# Substitutions at the interface of an antibody Fv with Tsr0802

The target was the Tsr0802 protein of Thermosynechococcus vestitus, or possibly one domain of it. Its site comprised strands and adjoining loops bearing aromatic, aliphatic, polar and charged side chains.

Target sequence: MMTDFKWHIEGGTGFIVGVLKNYSKGYFRLVQADFELFDQGGQQVGTVAVQVYGLGPEETWQFRELIANHQAVRARLVKLQSFN

Starting Fv: VH: QVQLVQSGGEVKKPGASVKVSCKASGYNFTDSIISWVRQAPGQGLEWMGWIWVKYSITNYEQKFQGRVTMTTDTSTGTAYMELRSLTSDDTAVYYCARTLFEDDSGRGQLGLGVWGQGTTVTVSS VL: DIQLTQSPDSLAVSLGERATINCKSSQSLLRSYKNKNALAWYQQKPGQPPKLLIYWASTRESGVPDRFSGSGSGTDFTLTISSLQAEDVAVYYCQQYYDARLTFGGGTKVDIK

Backbone model:
């Protein structure tokens, strides 16, 4: 399981945009990526989880997660888990 | 045979909480994703959230976030849904439902294949 | 997030005639995994819980009569009852499981004309 992601801002609204790919031969019933959110001063101001409901062998999932907290300007991936 | 049997109907006052139980039998409870779905009188189906029993992972519909808690007791094979701060808008039949999976090797999530009989919750002043 | 819009809201069909129910998704439900659409159809009779009829947009659940068929791809889906029977009087719902946050369509009531 591998992800690549970027912080992206459209019209003053923050998004986490990224890609998940299942490199295994198995099906995962759930994939979860956990992010910590930070303000301009570097203080943590929240968390967000991206959940993918099923991810098959070699399947790619593109995600675009809205960040409702307007103080957040940066995200850090802290956990990527798959579940069966 | 797989069955989901829910607790009996309840009458509550505004501001109270309700906890509905869903007893599973005839299958592997820990390897289950249980959804809770409600239906107000004369209205459609409204998904509230799910819980994956094995990992205690939840996903709650946004309008219920902060008011709902979904839990399980694996020793009894029972799932629970607690809804707090009830209003008359919460009057509904509450269903639990188990996600259907293809087979042991495929594991794809399908629809909600097994449903409980429903629990009527009436919130009246 | 993913909105499902069913049409019509209600439908009256003569016994033995064809009933057609539409479901439109606000975004594509097509998964690259097996090239399948993550859409299910349910039947609900009065006083009963919903019953799963179809998953993956077109696959009938075990025990469902072959007069029920599902079709469509991407954003547009159809449930067809080829020859309506008296026991088919019910409300029908579509439901997506593409996203982790599951959603249902608003329902379509089918009656006998």
């Amino acid at each position: 399981m591998m992800t690549d992601f970027k912080w992206h801002i459209e019209g003053g609204t923050g998004f986490i945009v990224g890609v998940l790919k299942n490199y295994s031969k198995g099906y995962f019933r759930l994939v979860q990526a956990d992010f910590e959110l930070f303000d301009q001063g570097g203080q943590q101001v929240g968390t967000v989880a991206v959940q993918v409901y099923g991810l098959g062998p070699e399947e790619t999932w593109q995600f675009r997660e809205l960040i409702a907290n307007h103080q957040a300007v940066r995200a850090r991936l802290v956990k990527l888990q798959s579940f069966n | 045979q797989v069955q989901l049997v829910q607790s009996g109907g309840e009458v509550k006052k505004p501001g109270a909480s309700v906890k509905v139980s869903c007893k599973a039998s005839g299958y592997n409870f820990t390897d289950s994703i249980i959804s809770w779905v409600r239906q107000a009188p004369g209205q459609g189906l409204e998904w509230m959230g799910w819980i994956w029993v094995k990992y205690s992972i939840t996903n709650y519909e946004q309008k219920f976030q902060g008011r709902v808690t979904m839990t399980t007791d694996t020793s009894t094979g029972t799932a629970y849904m607690e809804l707090r701060s009830l209003t008359s808008d919460d009057t509904a039949v509450y269903y639990c439902a188990r996600t259907l999976f293809e087979d042991d090797s495929g594991r794809g999530q399908l629809g909600l294949g097994v449903w409980g009989q429903g629990t009527t919750v009436t919130v009246s002043s | 997030d993913i909105q499902l819009t069913q049409s019509p809201d209600s439908l009256a069909v003569s016994l033995g005639e064809r009933a057609t129910i539409n479901c439109k998704s606000s975004q594509s439900l097509l998964r690259s995994y097996k090239n399948k659409n993550a859409l299910a159809w349910y039947q609900q009779k009065p006083g009963q819980p919903p019953k799963l009829l179809i998953y993956w947009a077109s696959t009938r659940e075990s025990g469902v009569p072959d007069r029920f068929s599902g079709s469509g791809s991407g954003t547009d889906f159809t449930l067809t009852i080829s020859s309506l029977q008296a026991e088919d009087v019910a409300v029908y719902y579509c439901q997506q499981y593409y996203d982790a946050r599951l959603t249902f369509g608003g329902g379509t009531k089918v009656d006998i004309k």

All structures and binding outcomes described here were computed rather than measured. Numbering is sequential along each chain, and residues without a heavy-chain or light-chain label belong to the target. Each trial modified the best design so far, called the reference, and was compared with it.

## Heavy-chain D31->I

Heavy-chain D31->I appeared neutral for predicted binding. This CDR-H1 position exchanged a salt bridge with R29 for a hydrogen bond from its backbone. New contacts elsewhere, including a heavy-chain G106 backbone bond to R29, may have compensated.

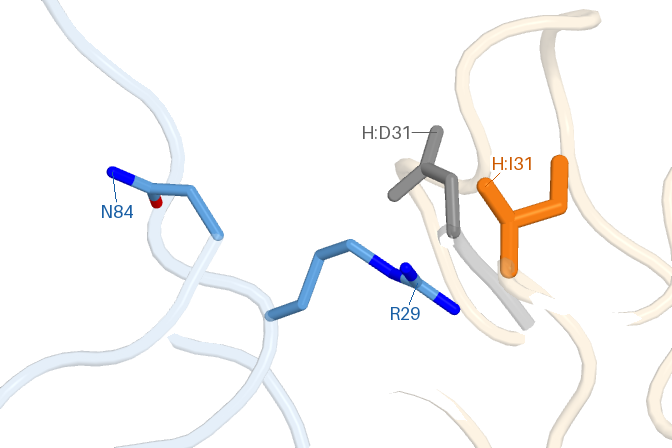
Heavy-chain D31->I near R29 and N84, with the old side chain gray, the new one orange and target residues blue. Only one of the repeated predictions is pictured each time, with dashes for its possible hydrogen bonds; the description keeps to bonds found in a majority of the models.

## Light-chain Y98->F

With light-chain Y98->F, computed affinity held steady. Either ring at this CDR-L3 position lay against W61, suggesting that the hydroxyl was dispensable, although light-chain Y33 lost its backbone bond to E59.

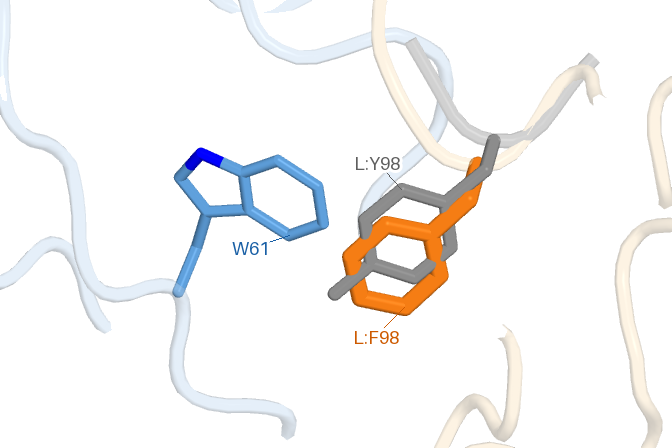
Light-chain Y98->F beside W61.

## Light-chain R31->G

The light-chain R31->G variant was predicted to bind less strongly than the reference. The CDR-L1 arginine had hydrogen-bonded to the Y53 and G54 backbone, formed a salt bridge with E59 and rested against W61. Glycine only grazed E59, and removing a side chain with so many roles probably explained the decline.

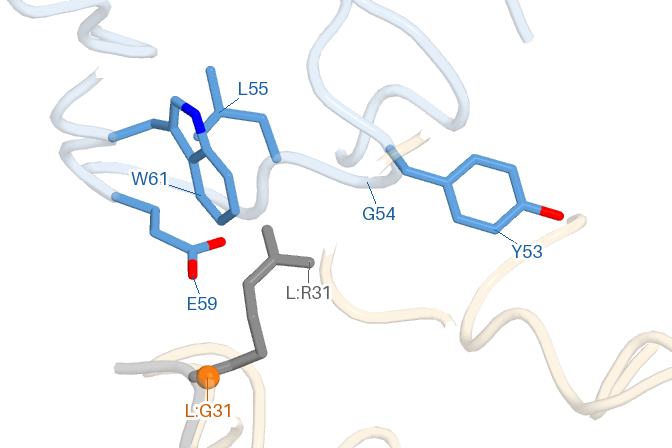
Light-chain R31->G with Y53, G54, L55, E59 and W61.

## Heavy-chain W52->F / light-chain S32->R

Heavy-chain W52->F / light-chain S32->R gave a better predicted binder, which became the reference. The smaller CDR-H2 ring retained R29 and L30 but no longer reached F83 or N84. In CDR-L1, where serine had skimmed E59 and T60, arginine bonded to E59 through its own backbone. Positive charge may have suited that acidic neighbour, but neither substitution was tested alone.

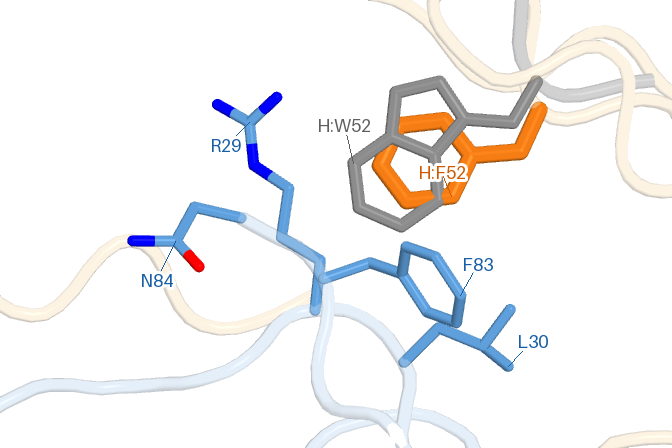
Heavy-chain W52->F with R29, L30, F83 and N84.

## Heavy-chain Y55->F / light-chain R31->Y

The heavy-chain Y55->F / light-chain R31->Y variant was expected to associate far less readily than the reference. It could not be placed reliably on the target, so its contacts were unknown. The original CDR-H2 tyrosine had touched F83 and bonded to the N84 backbone. Loss of the light-chain arginine's network plausibly contributed, given the earlier glycine result.

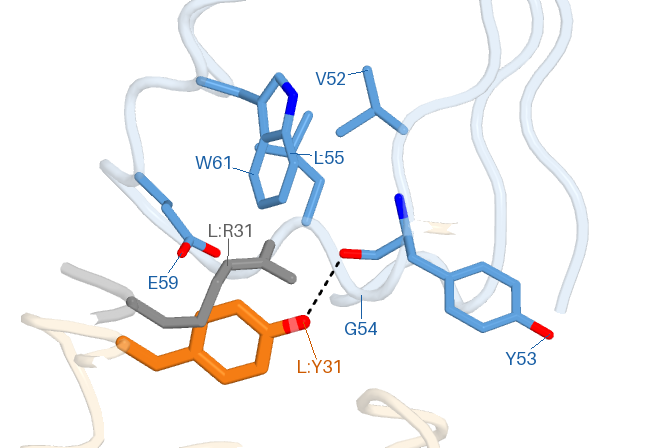
Light-chain R31->Y with V52, Y53, G54, L55, E59 and W61.

## Heavy-chain G108->N

In the model, heavy-chain G108->N appeared neutral. The CDR-H3 glycine had brushed Y27, whereas asparagine found no lasting partner. Hydrogen bonds from heavy-chain T99 to Y53 and heavy-chain Q109 to the R29 backbone disappeared, perhaps offset by new heavy-chain contacts with Y53 and N84.

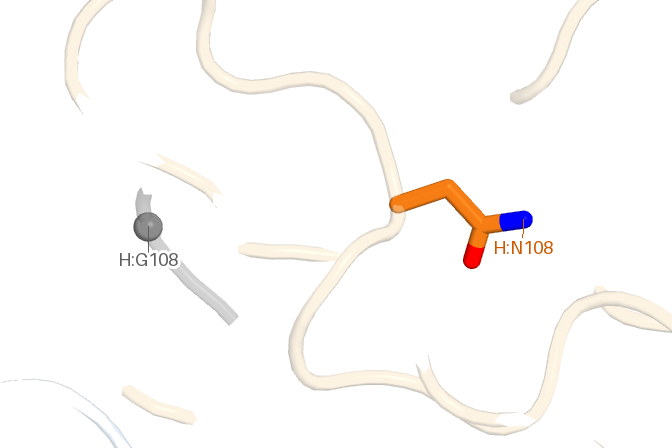
Heavy-chain G108->N, with the old binder superimposed on the new pose.

## Heavy-chain D31->Q / R107->E

For heavy-chain D31->Q / R107->E, predicted affinity was essentially unchanged. Glutamine replaced the R29 salt bridge with a backbone hydrogen bond. In CDR-H3, glutamate removed a positive charge near R29 and made only marginal contact with Y27. Lost attraction and relieved repulsion may have cancelled, or both may have been small.

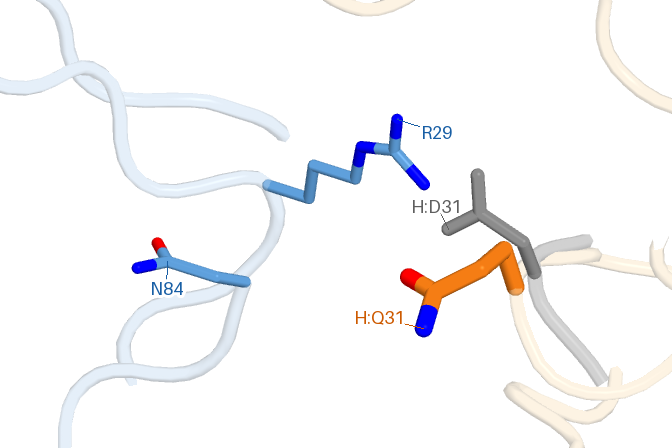
Heavy-chain D31->Q near R29 and N84.

## Heavy-chain I57->V / light-chain R32->N

The heavy-chain I57->V / light-chain R32->N variant was computed to bind about as strongly as the reference. The shorter CDR-H2 valine kept F83 but lost L30, while asparagine traded the E59 bond for hydrogen bonds to T60. Elsewhere, packing gained at Y53 and W61 may have balanced hydrogen bonds lost at Y53 and R29.

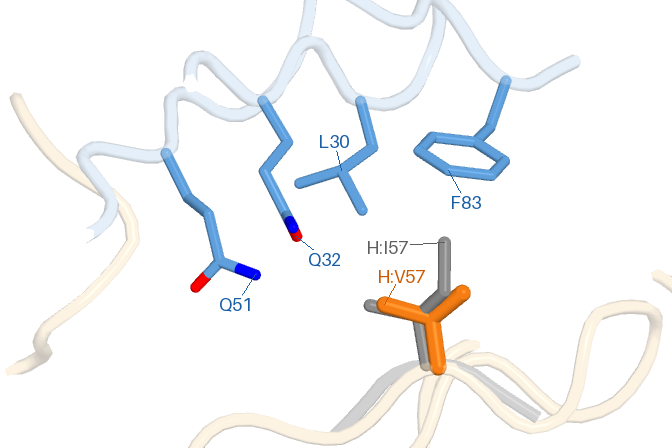
Heavy-chain I57->V with L30, Q32, Q51 and F83.

## Heavy-chain L110->G

Heavy-chain L110->G produced a better predicted binder and was carried forward in the new reference. Neither residue at this CDR-H3 position touched the target consistently, so contacts did not explain the gain. Glycine may have relieved crowding or let the loop adopt a more suitable backbone conformation.

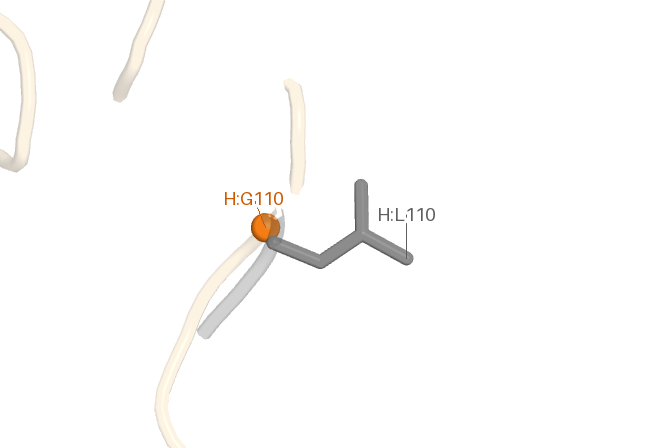
Heavy-chain L110->G, with no target residue near enough to be drawn.

## Heavy-chain D31->Q

The heavy-chain D31->Q variant was expected to associate about as readily as the reference. Its backbone bond to R29 survived while the salt bridge disappeared. Together with the isoleucine result, this suggested that the charge pair contributed little, as is common when water competes for both partners.

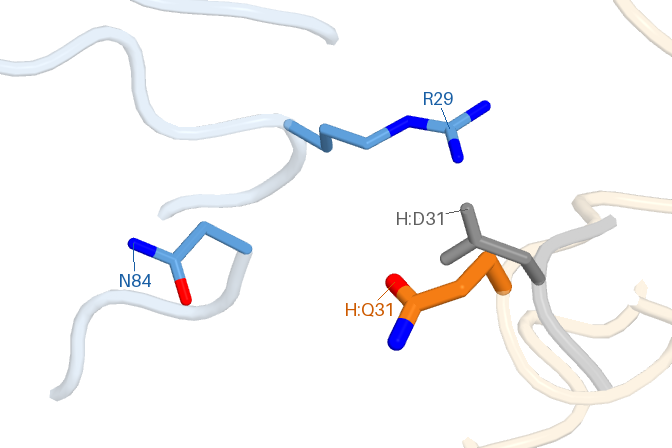
Heavy-chain D31->Q alongside R29 and N84.

## Heavy-chain Y55->V / light-chain R32->I

Heavy-chain Y55->V / light-chain R32->I appeared to leave modelled binding unchanged. Valine still met F83 but lost the bond to the N84 backbone, which heavy-chain K54 took over while bringing its positive charge near R29. Isoleucine preserved the backbone bond to E59 and added packing against E59 and T60, possibly offsetting any cost.

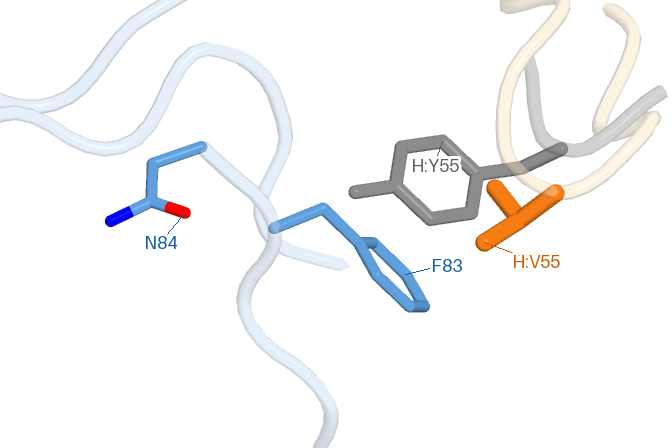
Heavy-chain Y55->V beside F83 and N84.

## Heavy-chain N59->Y / light-chain Y98->R

For heavy-chain N59->Y / light-chain Y98->R, computed affinity declined. In CDR-H2, a hydrogen bond to Q51 gave way to simple packing, and the heavy-chain T58 backbone also lost its bond to Q51. Arginine scarcely reached W61, where tyrosine had fitted closely. Either the polar or the aromatic loss could have been responsible.

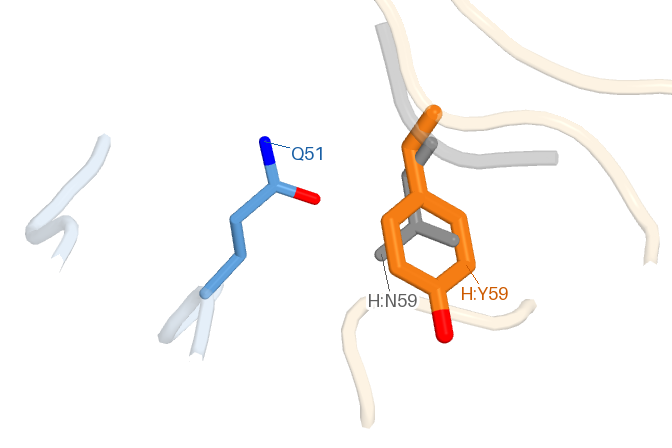
Heavy-chain N59->Y beside Q51.

## Light-chain Y97->G

The light-chain Y97->G variant was predicted to bind more weakly than the reference. Removing this CDR-L3 ring nearly abolished the position's contact with Y53. Heavy-chain T99 and F101 gained packing there, apparently too little to compensate, and polar contacts with Y27, R29 and Q51 were also lost.

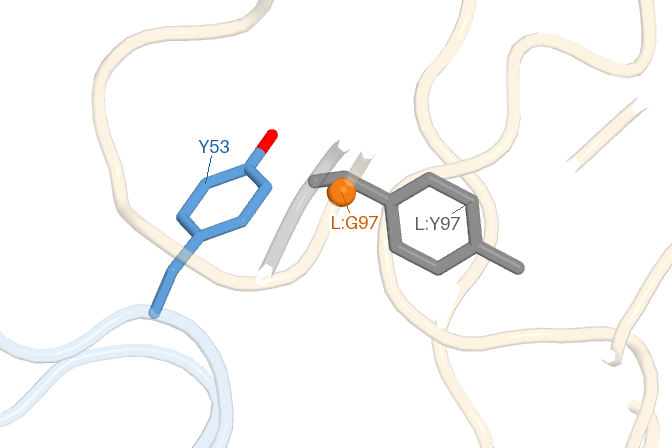
Light-chain Y97->G beside Y53.

## Heavy-chain N59->D / light-chain Y97->R

Heavy-chain N59->D / light-chain Y97->R made a far worse predicted binder than the reference. Aspartate, which lacks asparagine's hydrogen-bond donor, touched Q51 without bonding to it, and arginine hardly engaged Y53. Surrounding hydrogen bonds also rearranged. Placing charges against these neutral residues may have added a desolvation cost, although the two effects could not be separated.

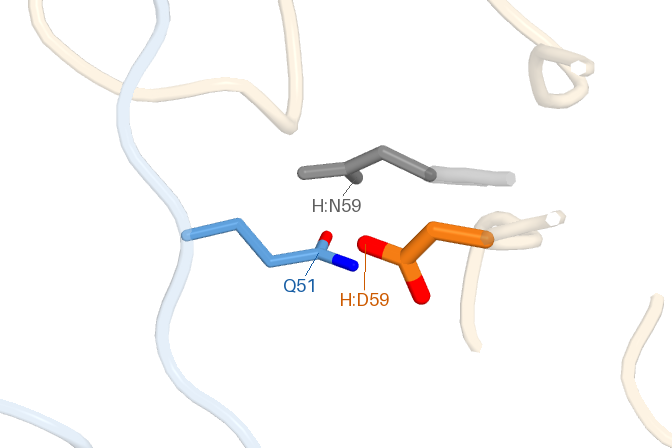
Heavy-chain N59->D beside Q51.

## Light-chain R32->Y

The light-chain R32->Y variant was expected to associate less readily than the reference. Its backbone bond to E59 persisted, so the local contact offered no explanation. Charge loss alone seemed insufficient, since asparagine and isoleucine had been tolerated in paired substitutions. The bulky ring may have shifted the interface, where heavy-chain bonds to Q51, Y53 and Y27 were lost as other contacts formed.

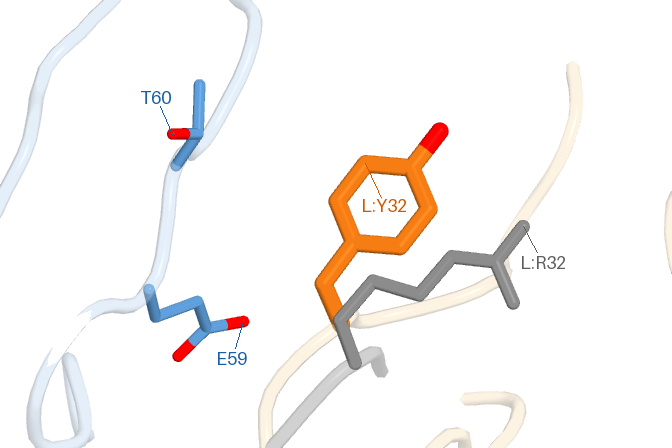
Light-chain R32->Y near E59 and T60.

## Light-chain R31->L / R32->E

Light-chain R31->L / R32->E appeared to compromise predicted binding severely. Neither new residue held a stable target contact. The arginines' interactions with Y53, G54, E59 and W61 vanished, as did the light-chain Y33 backbone bond to E59. Leucine could not supply the side-chain hydrogen bonds, and glutamate may have been repelled by E59.

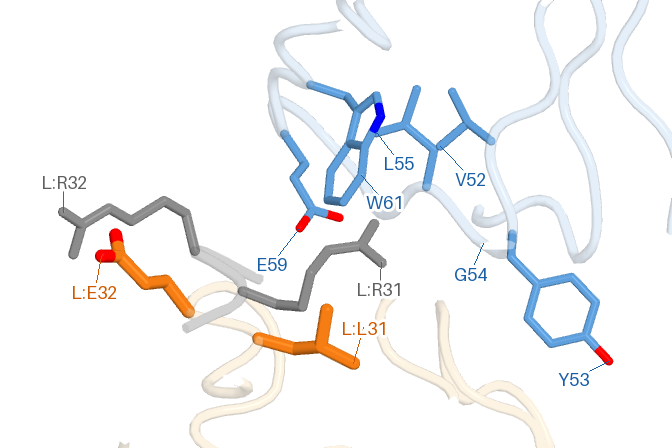
Light-chain R31->L / R32->E with V52, Y53, G54, L55, E59 and W61.

## Final design and target preferences

The best design carried heavy-chain W52->F / L110->G and light-chain S32->R. It was predicted to bind far better than the starting Fv, with moderate confidence in the modelled interface.

Final Fv: VH: QVQLVQSGGEVKKPGASVKVSCKASGYNFTDSIISWVRQAPGQGLEWMGWIFVKYSITNYEQKFQGRVTMTTDTSTGTAYMELRSLTSDDTAVYYCARTLFEDDSGRGQGGLGVWGQGTTVTVSS VL: DIQLTQSPDSLAVSLGERATINCKSSQSLLRRYKNKNALAWYQQKPGQPPKLLIYWASTRESGVPDRFSGSGSGTDFTLTISSLQAEDVAVYYCQQYYDARLTFGGGTKVDIK

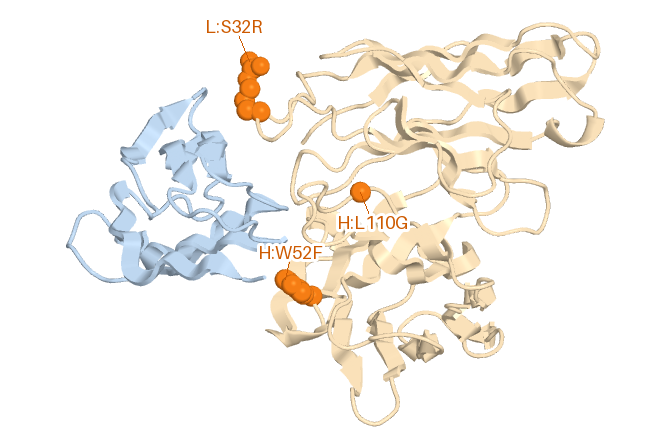
The final complex, with the target pale blue, the binder pale orange and side chains differing from the start as orange spheres.

The predictions most clearly favored keeping light-chain R31, whose long, cationic side chain linked E59, W61 and the Y53 and G54 backbone, and light-chain Y97, whose ring lay against Y53. Less directly, they supported an aromatic residue at light-chain position 98 against W61 and a neutral amide at heavy-chain position 59 for Q51. They also favored glycine at heavy-chain position 110 and, as a pair, heavy-chain F52 against R29 and L30 with light-chain R32 near E59.

Heavy-chain position 31 tolerated losing its charge, and heavy-chain positions 55 and 57 accepted valine against F83 in paired substitutions. The predictions argued against replacing light-chain R31 or Y97, or placing tyrosine at light-chain position 32. On the evidence of combined substitutions only, they also disfavored an acidic residue beside E59 and a charged or bulky replacement for heavy-chain N59.